The target is the heme-degrading monooxygenase HmoA from Variovorax.

Target sequence: MIKHIVMWKLRGETPEQRRQNAGQLAESFHSLRGRIPGLLHLEIGIDTSGVDYACDVVLYSEFASQADLEAYASHPEHLRVKREVGNLRIARHQVDYFTTRLAA

Starting minibinder sequence: NAAAAEEEAEENEPFTEEELRQMQRMVRRIEDLYERGDARGAIMYIMMLLRAGGLSPQQRRTLRDIMREIMQQEMAAAMQ

Structure prediction before any mutation:
Amino acid sequence: MIKHIVMWKLRGETPEQRRQNAGQLAESFHSLRGRIPGLLHLEIGIDTSGVDYACDVVLYSEFASQADLEAYASHPEHLRVKREVGNLRIARHQVDYFTTRLAA
Amino acid sequence: NAAAAEEEAEENEPFTEEELRQMQRMVRRIEDLYERGDARGAIMYIMMLLRAGGLSPQQRRTLRDIMREIMQQEMAAAMQ
Repeated sequence: MIKHIVMWKLRGETPEQRRQNAGQLAESFHSLRGRIPGLLHLEIGIDTSGVDYACDVVLYSEFASQADLEAYASHPEHLRVKREVGNLRIARHQVDYFTTRLAA
Repeated sequence: NAAAAEEEAEENEPFTEEELRQMQRMVRRIEDLYERGDARGAIMYIMMLLRAGGLSPQQRRTLRDIMREIMQQEMAAAMQ
């Protein structure tokens, strides 16, 4: 399965404000459940570490195929969510990978 | 033909909530097999699911795509 992982730093001068902004982002992305073909899992995580180099929020998602992930990128529901959260995000980091072997 | 075109259109619909829960259980088993190095077992399990029936067009398309992705990973590994 394709794991699509995105981490953002969010706008906000205080940790509490950034956590509130992460909550708004989470609501928008959770609204994608049931609307995206091939989306197998969607989770939003909010950082609890507080270290200076941490991002504020992570999107962990799973897609059946690379084609499903590519279709998601241009899907109208995803574009709506990007508009809803666009101004909250100030930095983006991403990893995409296929399920790894544990014994390898 | 109209039946084939209708199934293709349905294959690209999102999962219902029940379909997704079922898919997640099947995918967890597929991932467990793959993670342990049993890619052949994962493919065999997918073929069994597709043969058994009772899956929606979206679920069947998704399982075929997962099987194709696994086969591509195995072919790439074999070429090293």

All structures and binding outcomes here are computed predictions, and none has been measured.

## Trial 1: Positions 13 and 34

The binder receives E13→Q and Y34→Q. Its loop residue E13 only grazes target P37, while Y34, in helix 2, lies against target F98, T99 and R101.

Predicted binding is much weaker, so the starting design remains the running best. Q13 still grazes P37, but Q34 keeps only T99, and binder E74 loses its salt bridge to target R101. Uncompensated loss of contact here may be the cost, though neither replacement is tested alone.

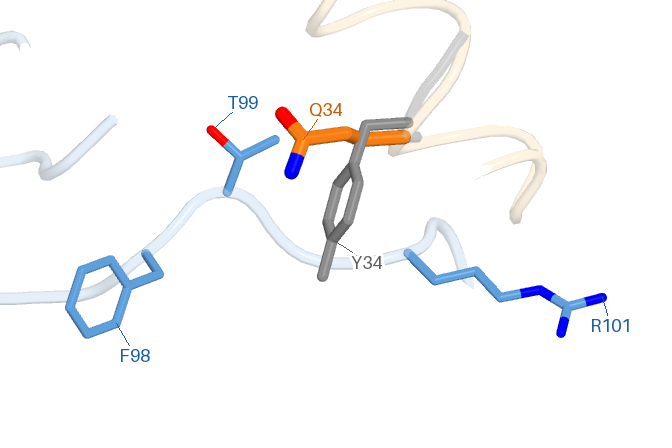
Y34→Q beside target F98, T99 and R101, with the old side chain gray, the new one orange and target residues blue. Dashes in these pictures mark polar contacts in a single prediction; the text counts only contacts that most of the models share.

## Trial 2: Four polar positions

This trial combines Q24→S, E35→R, R61→N and E69→K. Binder Q24, E35 and E69 hydrogen-bond to the target backbone at L40, L102 and Q66, respectively, and R61 forms a salt bridge with target D68.

The variant ranks far worse and is dropped. It cannot be placed reliably on the target. Reversing two charges while removing a salt bridge could be disruptive, but the individual effects are unknown.

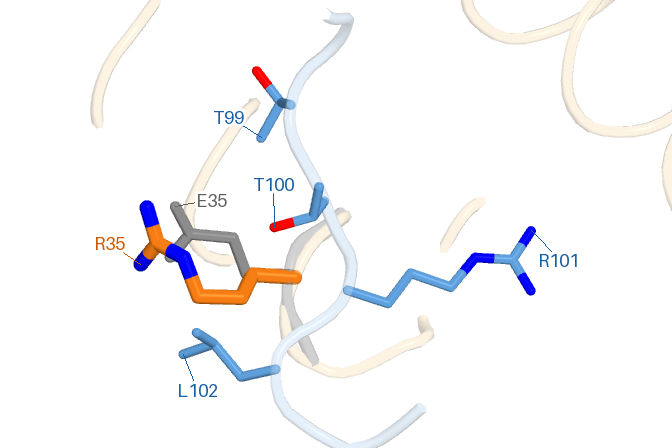
E35→R, overlaid on the earlier design's pose, near target T99, T100, R101 and L102.

## Trial 3: Positions 58 and 72

Q58→N and Q72→M alter two glutamines in binder helix 4, neither in steady contact with the target.

Predicted binding is stronger, and both replacements enter the running best. The new side chains make no lasting contact either, so the contacts do not explain the gain.

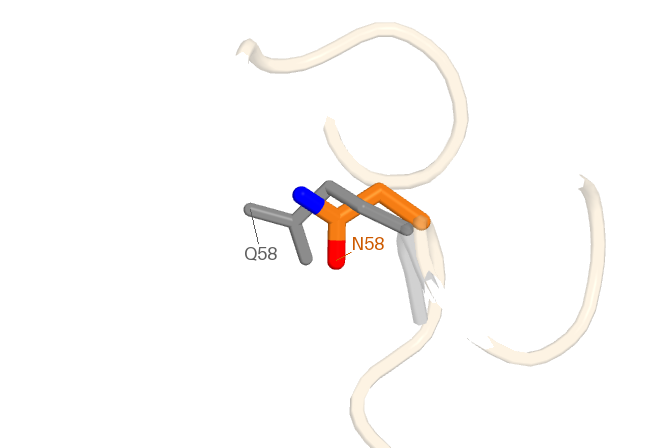
Q58→N, with no target residue close enough to be drawn.

## Trial 4: Positions 13, 20, 30 and 69

The replacements are E13→R, L20→P, I30→M and E69→D. Binder E13 and I30 brush target P37 and M1, respectively, and L20 rests on target L40. E69 meets target S65 and F98 and bonds to the Q66 backbone.

The set is predicted to diminish binding greatly and is discarded. D69 preserves the glutamate's contacts, but the other three positions disengage, and binder P14 loses target G34, R35 and I36. Proline lacks the backbone NH that a helix uses for hydrogen bonding, making distortion of helix 2 a plausible contributor.

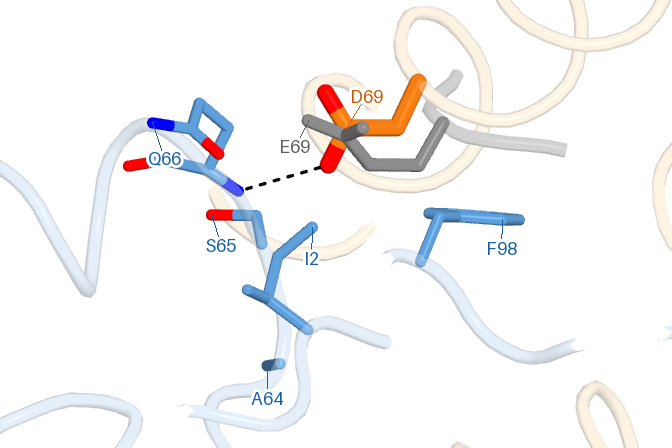
E69→D near target S65, Q66 and F98.

## Trial 5: Positions 27 and 74

V27→E changes a helix 2 valine nestled against target M1 and L40. E74→H changes the helix 4 salt-bridge partner of target R101.

This pair ranks far worse than the running best. E27 keeps the valine's contacts and hydrogen-bonds to target H41, but sits near the negative target E62, while H74 loses R101. Charge repulsion, an acid against nonpolar side chains and the missing salt bridge could each contribute.

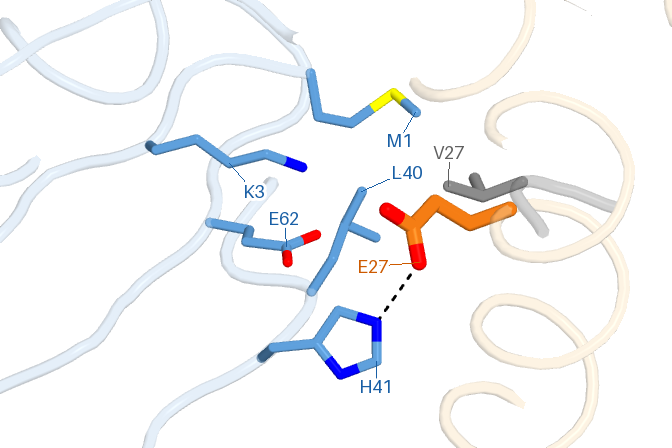
V27→E among target M1, K3, L40, H41 and E62.

## Trial 6: Position 66

The single replacement I66→Y falls in binder helix 4, where isoleucine touches target M1 and A64.

It is predicted to boost binding and joins the running best. Y66 retains both contacts, while binder E31 gains a hydrogen bond to the M1 backbone and is no longer close to target E62. The larger aromatic side chain may improve the fit around the target's N-terminus.

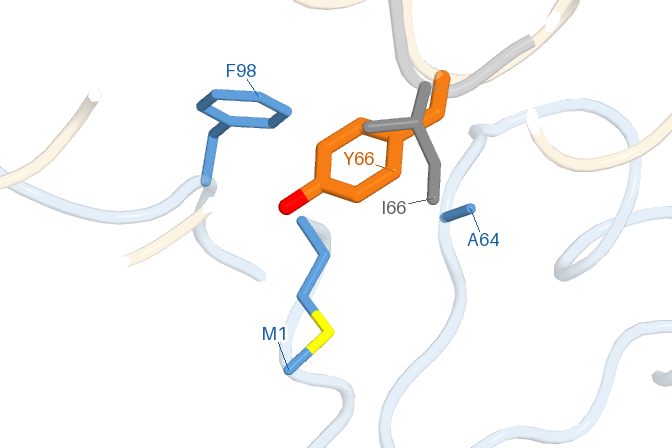
I66→Y beside target M1, A64 and F98.

## Trial 7: Position 15

F15→P replaces a binder loop residue whose ring lies against target G38 and L40.

Predicted binding is far weaker, and F15 stays. No dependable bound arrangement emerges. Proline has less reach than phenylalanine and restricts the backbone, so it probably sacrifices hydrophobic packing, loop shape or both.

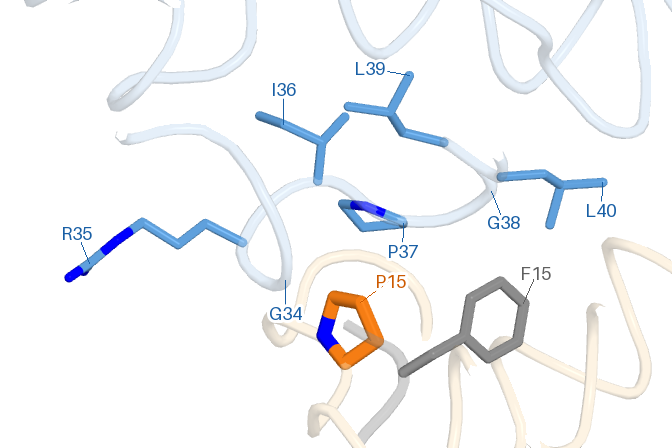
F15→P beside the target segment from G34 to L40.

## Trial 8: Positions 34 and 61

Y34→W is paired with R61→L. The binder's tyrosine contacts target F98, T99 and R101, and its arginine pairs with target D68.

The design ranks far worse and is set aside, with its position on the target uncertain. Leucine cannot form the salt bridge, and tryptophan may be too bulky, but this trial cannot separate those explanations.

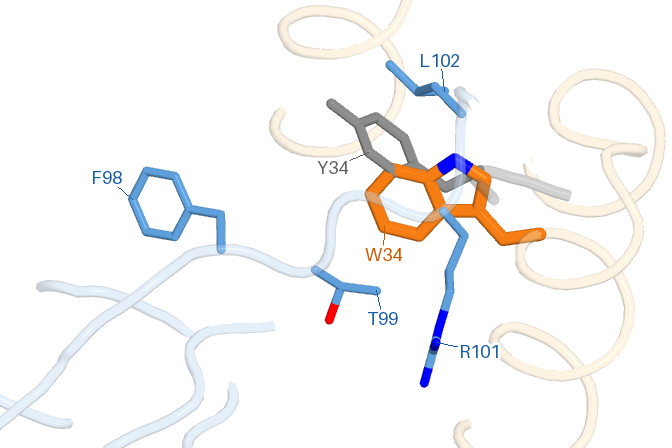
Y34→W near target F98, T99, R101 and L102.

## Trial 9: Position 34

Y34→H alone changes the binder ring that spans target F98, T99 and R101.

The replacement is predicted to diminish binding sharply and is not kept. H34 reaches only F98, and binder E31 loses its bond to the target M1 backbone and again approaches target E62. In this background, the smaller, more polar ring seems to give up packing with nothing to offset it.

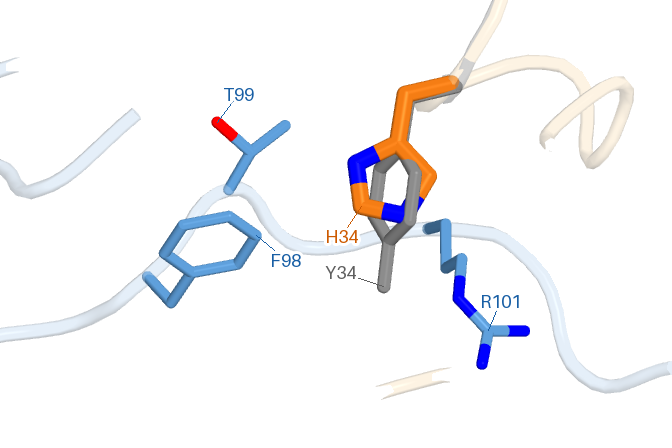
Y34→H beside target F98, T99 and R101.

## Trial 10: Position 14

P14→W enlarges a binder loop residue that lies along target G34, R35, I36 and P37.

Predicted binding is essentially unchanged, and the running best keeps proline. W14 contacts R35, I36 and P37, and both it and binder F15 form backbone hydrogen bonds with G34, although F15 loses target G38. The loop appears able to trade one set of interactions for another of similar value.

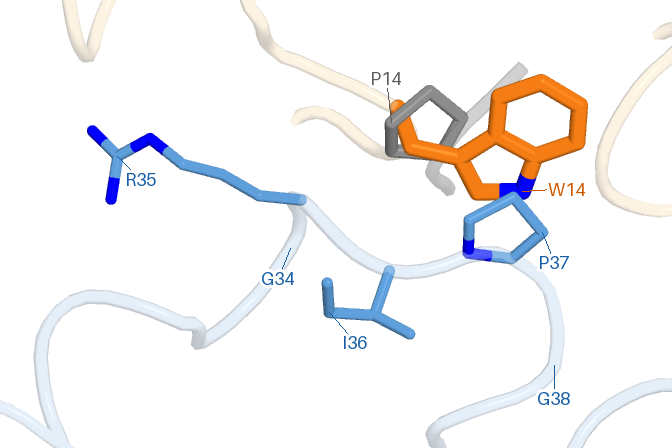
P14→W along the target segment from G34 to G38.

## Trial 11: Positions 65 and 66

D65→N neutralizes a binder acid near the negative target D68. Y66→I restores the original residue where tyrosine touches target M1 and A64.

The pair ranks worse, and neither is retained. N65 touches target S65 and hydrogen-bonds to D68, and I66 keeps the tyrosine's partners. However, binder E31 loses its M1 backbone bond and returns toward target E62. This mirrors trial 6, suggesting that losing tyrosine outweighs any benefit from asparagine.

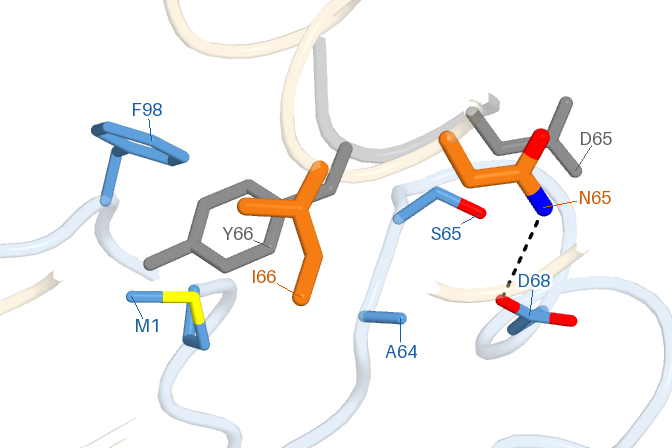
Y66→I and D65→N near target M1, A64, S65, D68 and F98.

## Trial 12: Position 73

Q73→I puts a hydrophobic side chain in binder helix 4, where glutamine leans on target F98.

Predicted binding is much weaker, so Q73 remains. I73 still touches F98, and the contacts leave the loss unexplained. Isoleucine's branching near the backbone may suit this spot less well than flexible glutamine.

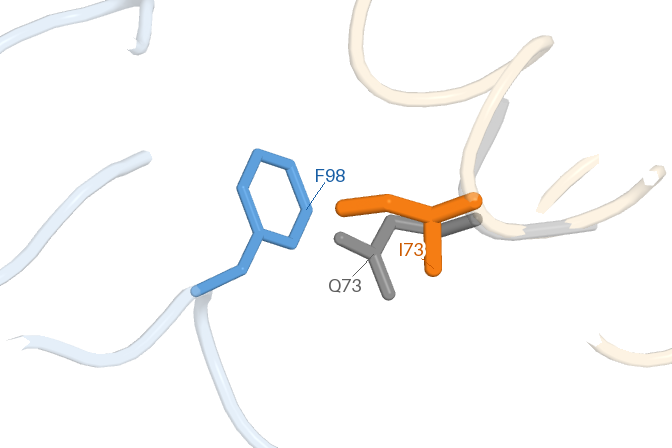
Q73→I beside target F98.

## Trial 13: Position 20

L20→W enlarges a leucine in binder helix 2 that meets target L40.

The variant ranks far worse, leaving the running best intact. W20 reaches target R33, G34 and L39 as well as L40, but binder P14 loses target G34, I36 and P37. The bulky ring probably makes room for itself by shifting the neighboring binder loop.

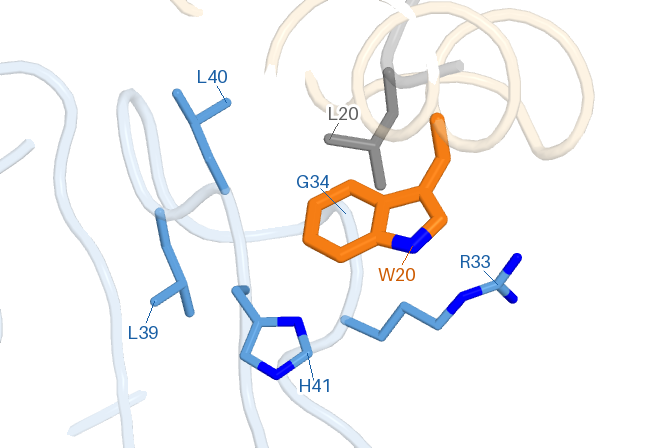
L20→W near target R33, G34, L39, L40 and H41.

## Trial 14: Positions 23, 24, 31 and 69

M23→Y, Q24→Y, E31→T and E69→L arrive together. Binder M23 touches target L40, and Q24 bonds to its backbone. E31 forms a salt bridge with target K3 and hydrogen bonds with target M1 and T99, while E69 contacts target S65 and F98.

Together they are predicted to diminish binding severely and are dropped. The binder has no reliable placement. Crowding around L40 and loss of the E31 network are both plausible causes.

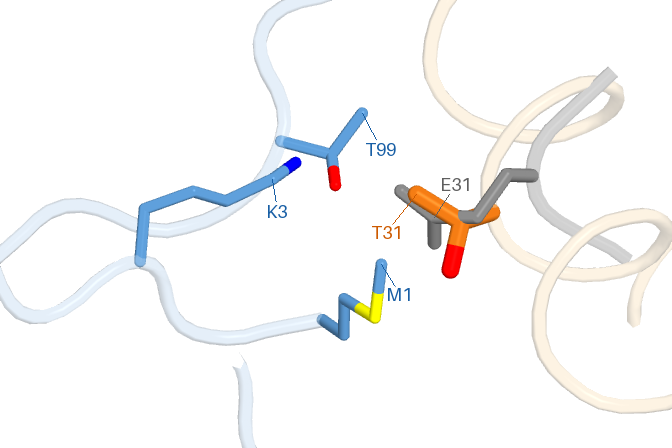
E31→T, overlaid on the earlier design's pose, near target M1, K3 and T99.

## Trial 15: Positions 69 and 73

E69→G and Q73→G remove two side chains from binder helix 4. Both touch target F98, and E69 also meets target S65.

Predicted binding is far weaker, and the running best stands. No trustworthy complex is predicted. Glycine offers little packing surface and favors helices poorly, so both the F98 contact and the helix may suffer.

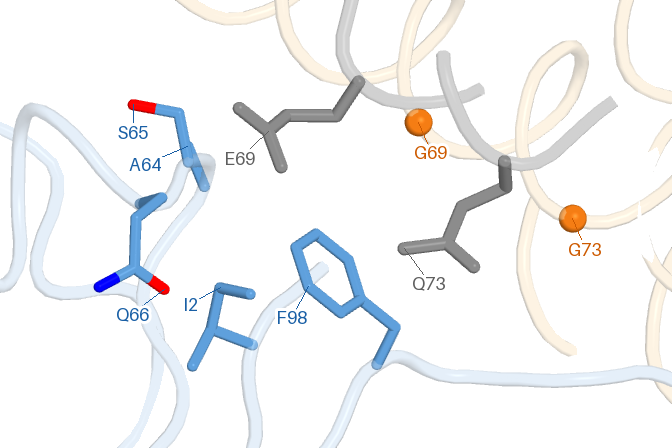
E69→G and Q73→G near target S65, Q66 and F98.

## Trial 16: Positions 37, 68, 69 and 73

This trial makes G37→E, R68→L, E69→M and Q73→I. Binder loop residue G37 skims target R101, and R68 skims target A67. E69 and Q73 rest on target F98, with E69 also against S65.

The combination ranks worse and is not adopted. E37 settles against R101, L68 disengages, M69 contacts target S65, Q66 and F98, and I73 keeps F98. The loss is smaller than with Q73→I alone, suggesting that the other replacements together partly compensate.

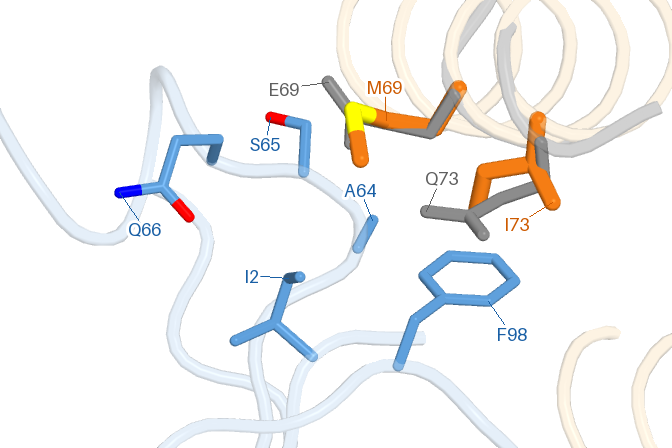
E69→M and Q73→I near target S65, Q66 and F98.

## Trial 17: Positions 12, 34, 62 and 69

The replacements are N12→M, Y34→Q, T62→S and E69→D. Binder N12, in helix 1, grazes target P37, and T62, in helix 4, grazes target G38, A64 and D68. Y34 covers target F98, T99 and R101, and E69 meets target S65 and F98.

Predicted binding is stronger, and all four enter the running best. M12 still only grazes P37, and Q34 keeps just T99. S62 hydrogen-bonds to D68, while D69 retains the glutamate's packing and bonds to the target Q66 backbone. Binder Y66 loses A64 but bonds to the target M1 backbone.

These helix 4 bonds may outweigh the reduced packing at position 34, though no replacement can be credited alone. Y34→Q and E69→D each appeared in a much lower-ranked variant, so a combination's result is not a verdict on each member.

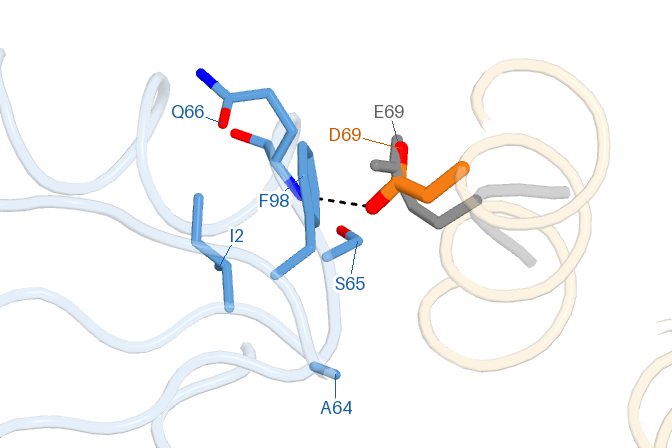
E69→D among target I2, A64, S65, Q66 and F98.

## What the predictions favor

The overall best design comes from trial 17 and ranks far better than the start. It carries N12→M, Y34→Q, Q58→N, T62→S, I66→Y, E69→D and Q72→M.

Final sequence: NAAAAEEEAEEMEPFTEEELRQMQRMVRRIEDLQERGDARGAIMYIMMLLRAGGLSPNQRRSLRDYMRDIMMQEMAAAMQ

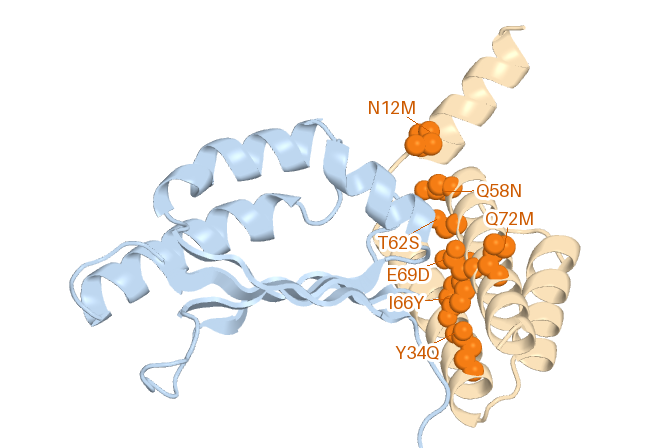
The final complex, with the target pale blue, the binder pale orange and side chains that differ from the start as orange spheres.

Around target L40, the predictions favor a hydrophobic cluster of binder F15, L20, M23 and V27, with Q24 bonding to the target backbone. Single replacements support phenylalanine over proline at 15 and leucine over tryptophan at 20, whereas position 14 accepts either proline or tryptophan.

At the target's N-terminus, they favor binder Y66 against M1, the only gain traced to one replacement. The best design also keeps acidic E31 paired with target K3. Along helix 4, it offers positive R61 and the hydroxyl of S62 to target D68, and polar D69 and Q73 to target F98, with D69 also bonding to the Q66 backbone. Most of these preferences rest on combined replacements. Binder position 34 appears to depend on context, with tyrosine preferred to histidine and glutamine workable alongside other changes.

The predictions argue against proline at binder position 15, tryptophan at 20 and isoleucine at 73. Less directly, they discourage proline at 20, an acid at 27, glycines at 69 and 73, and removal of the R61 salt bridge.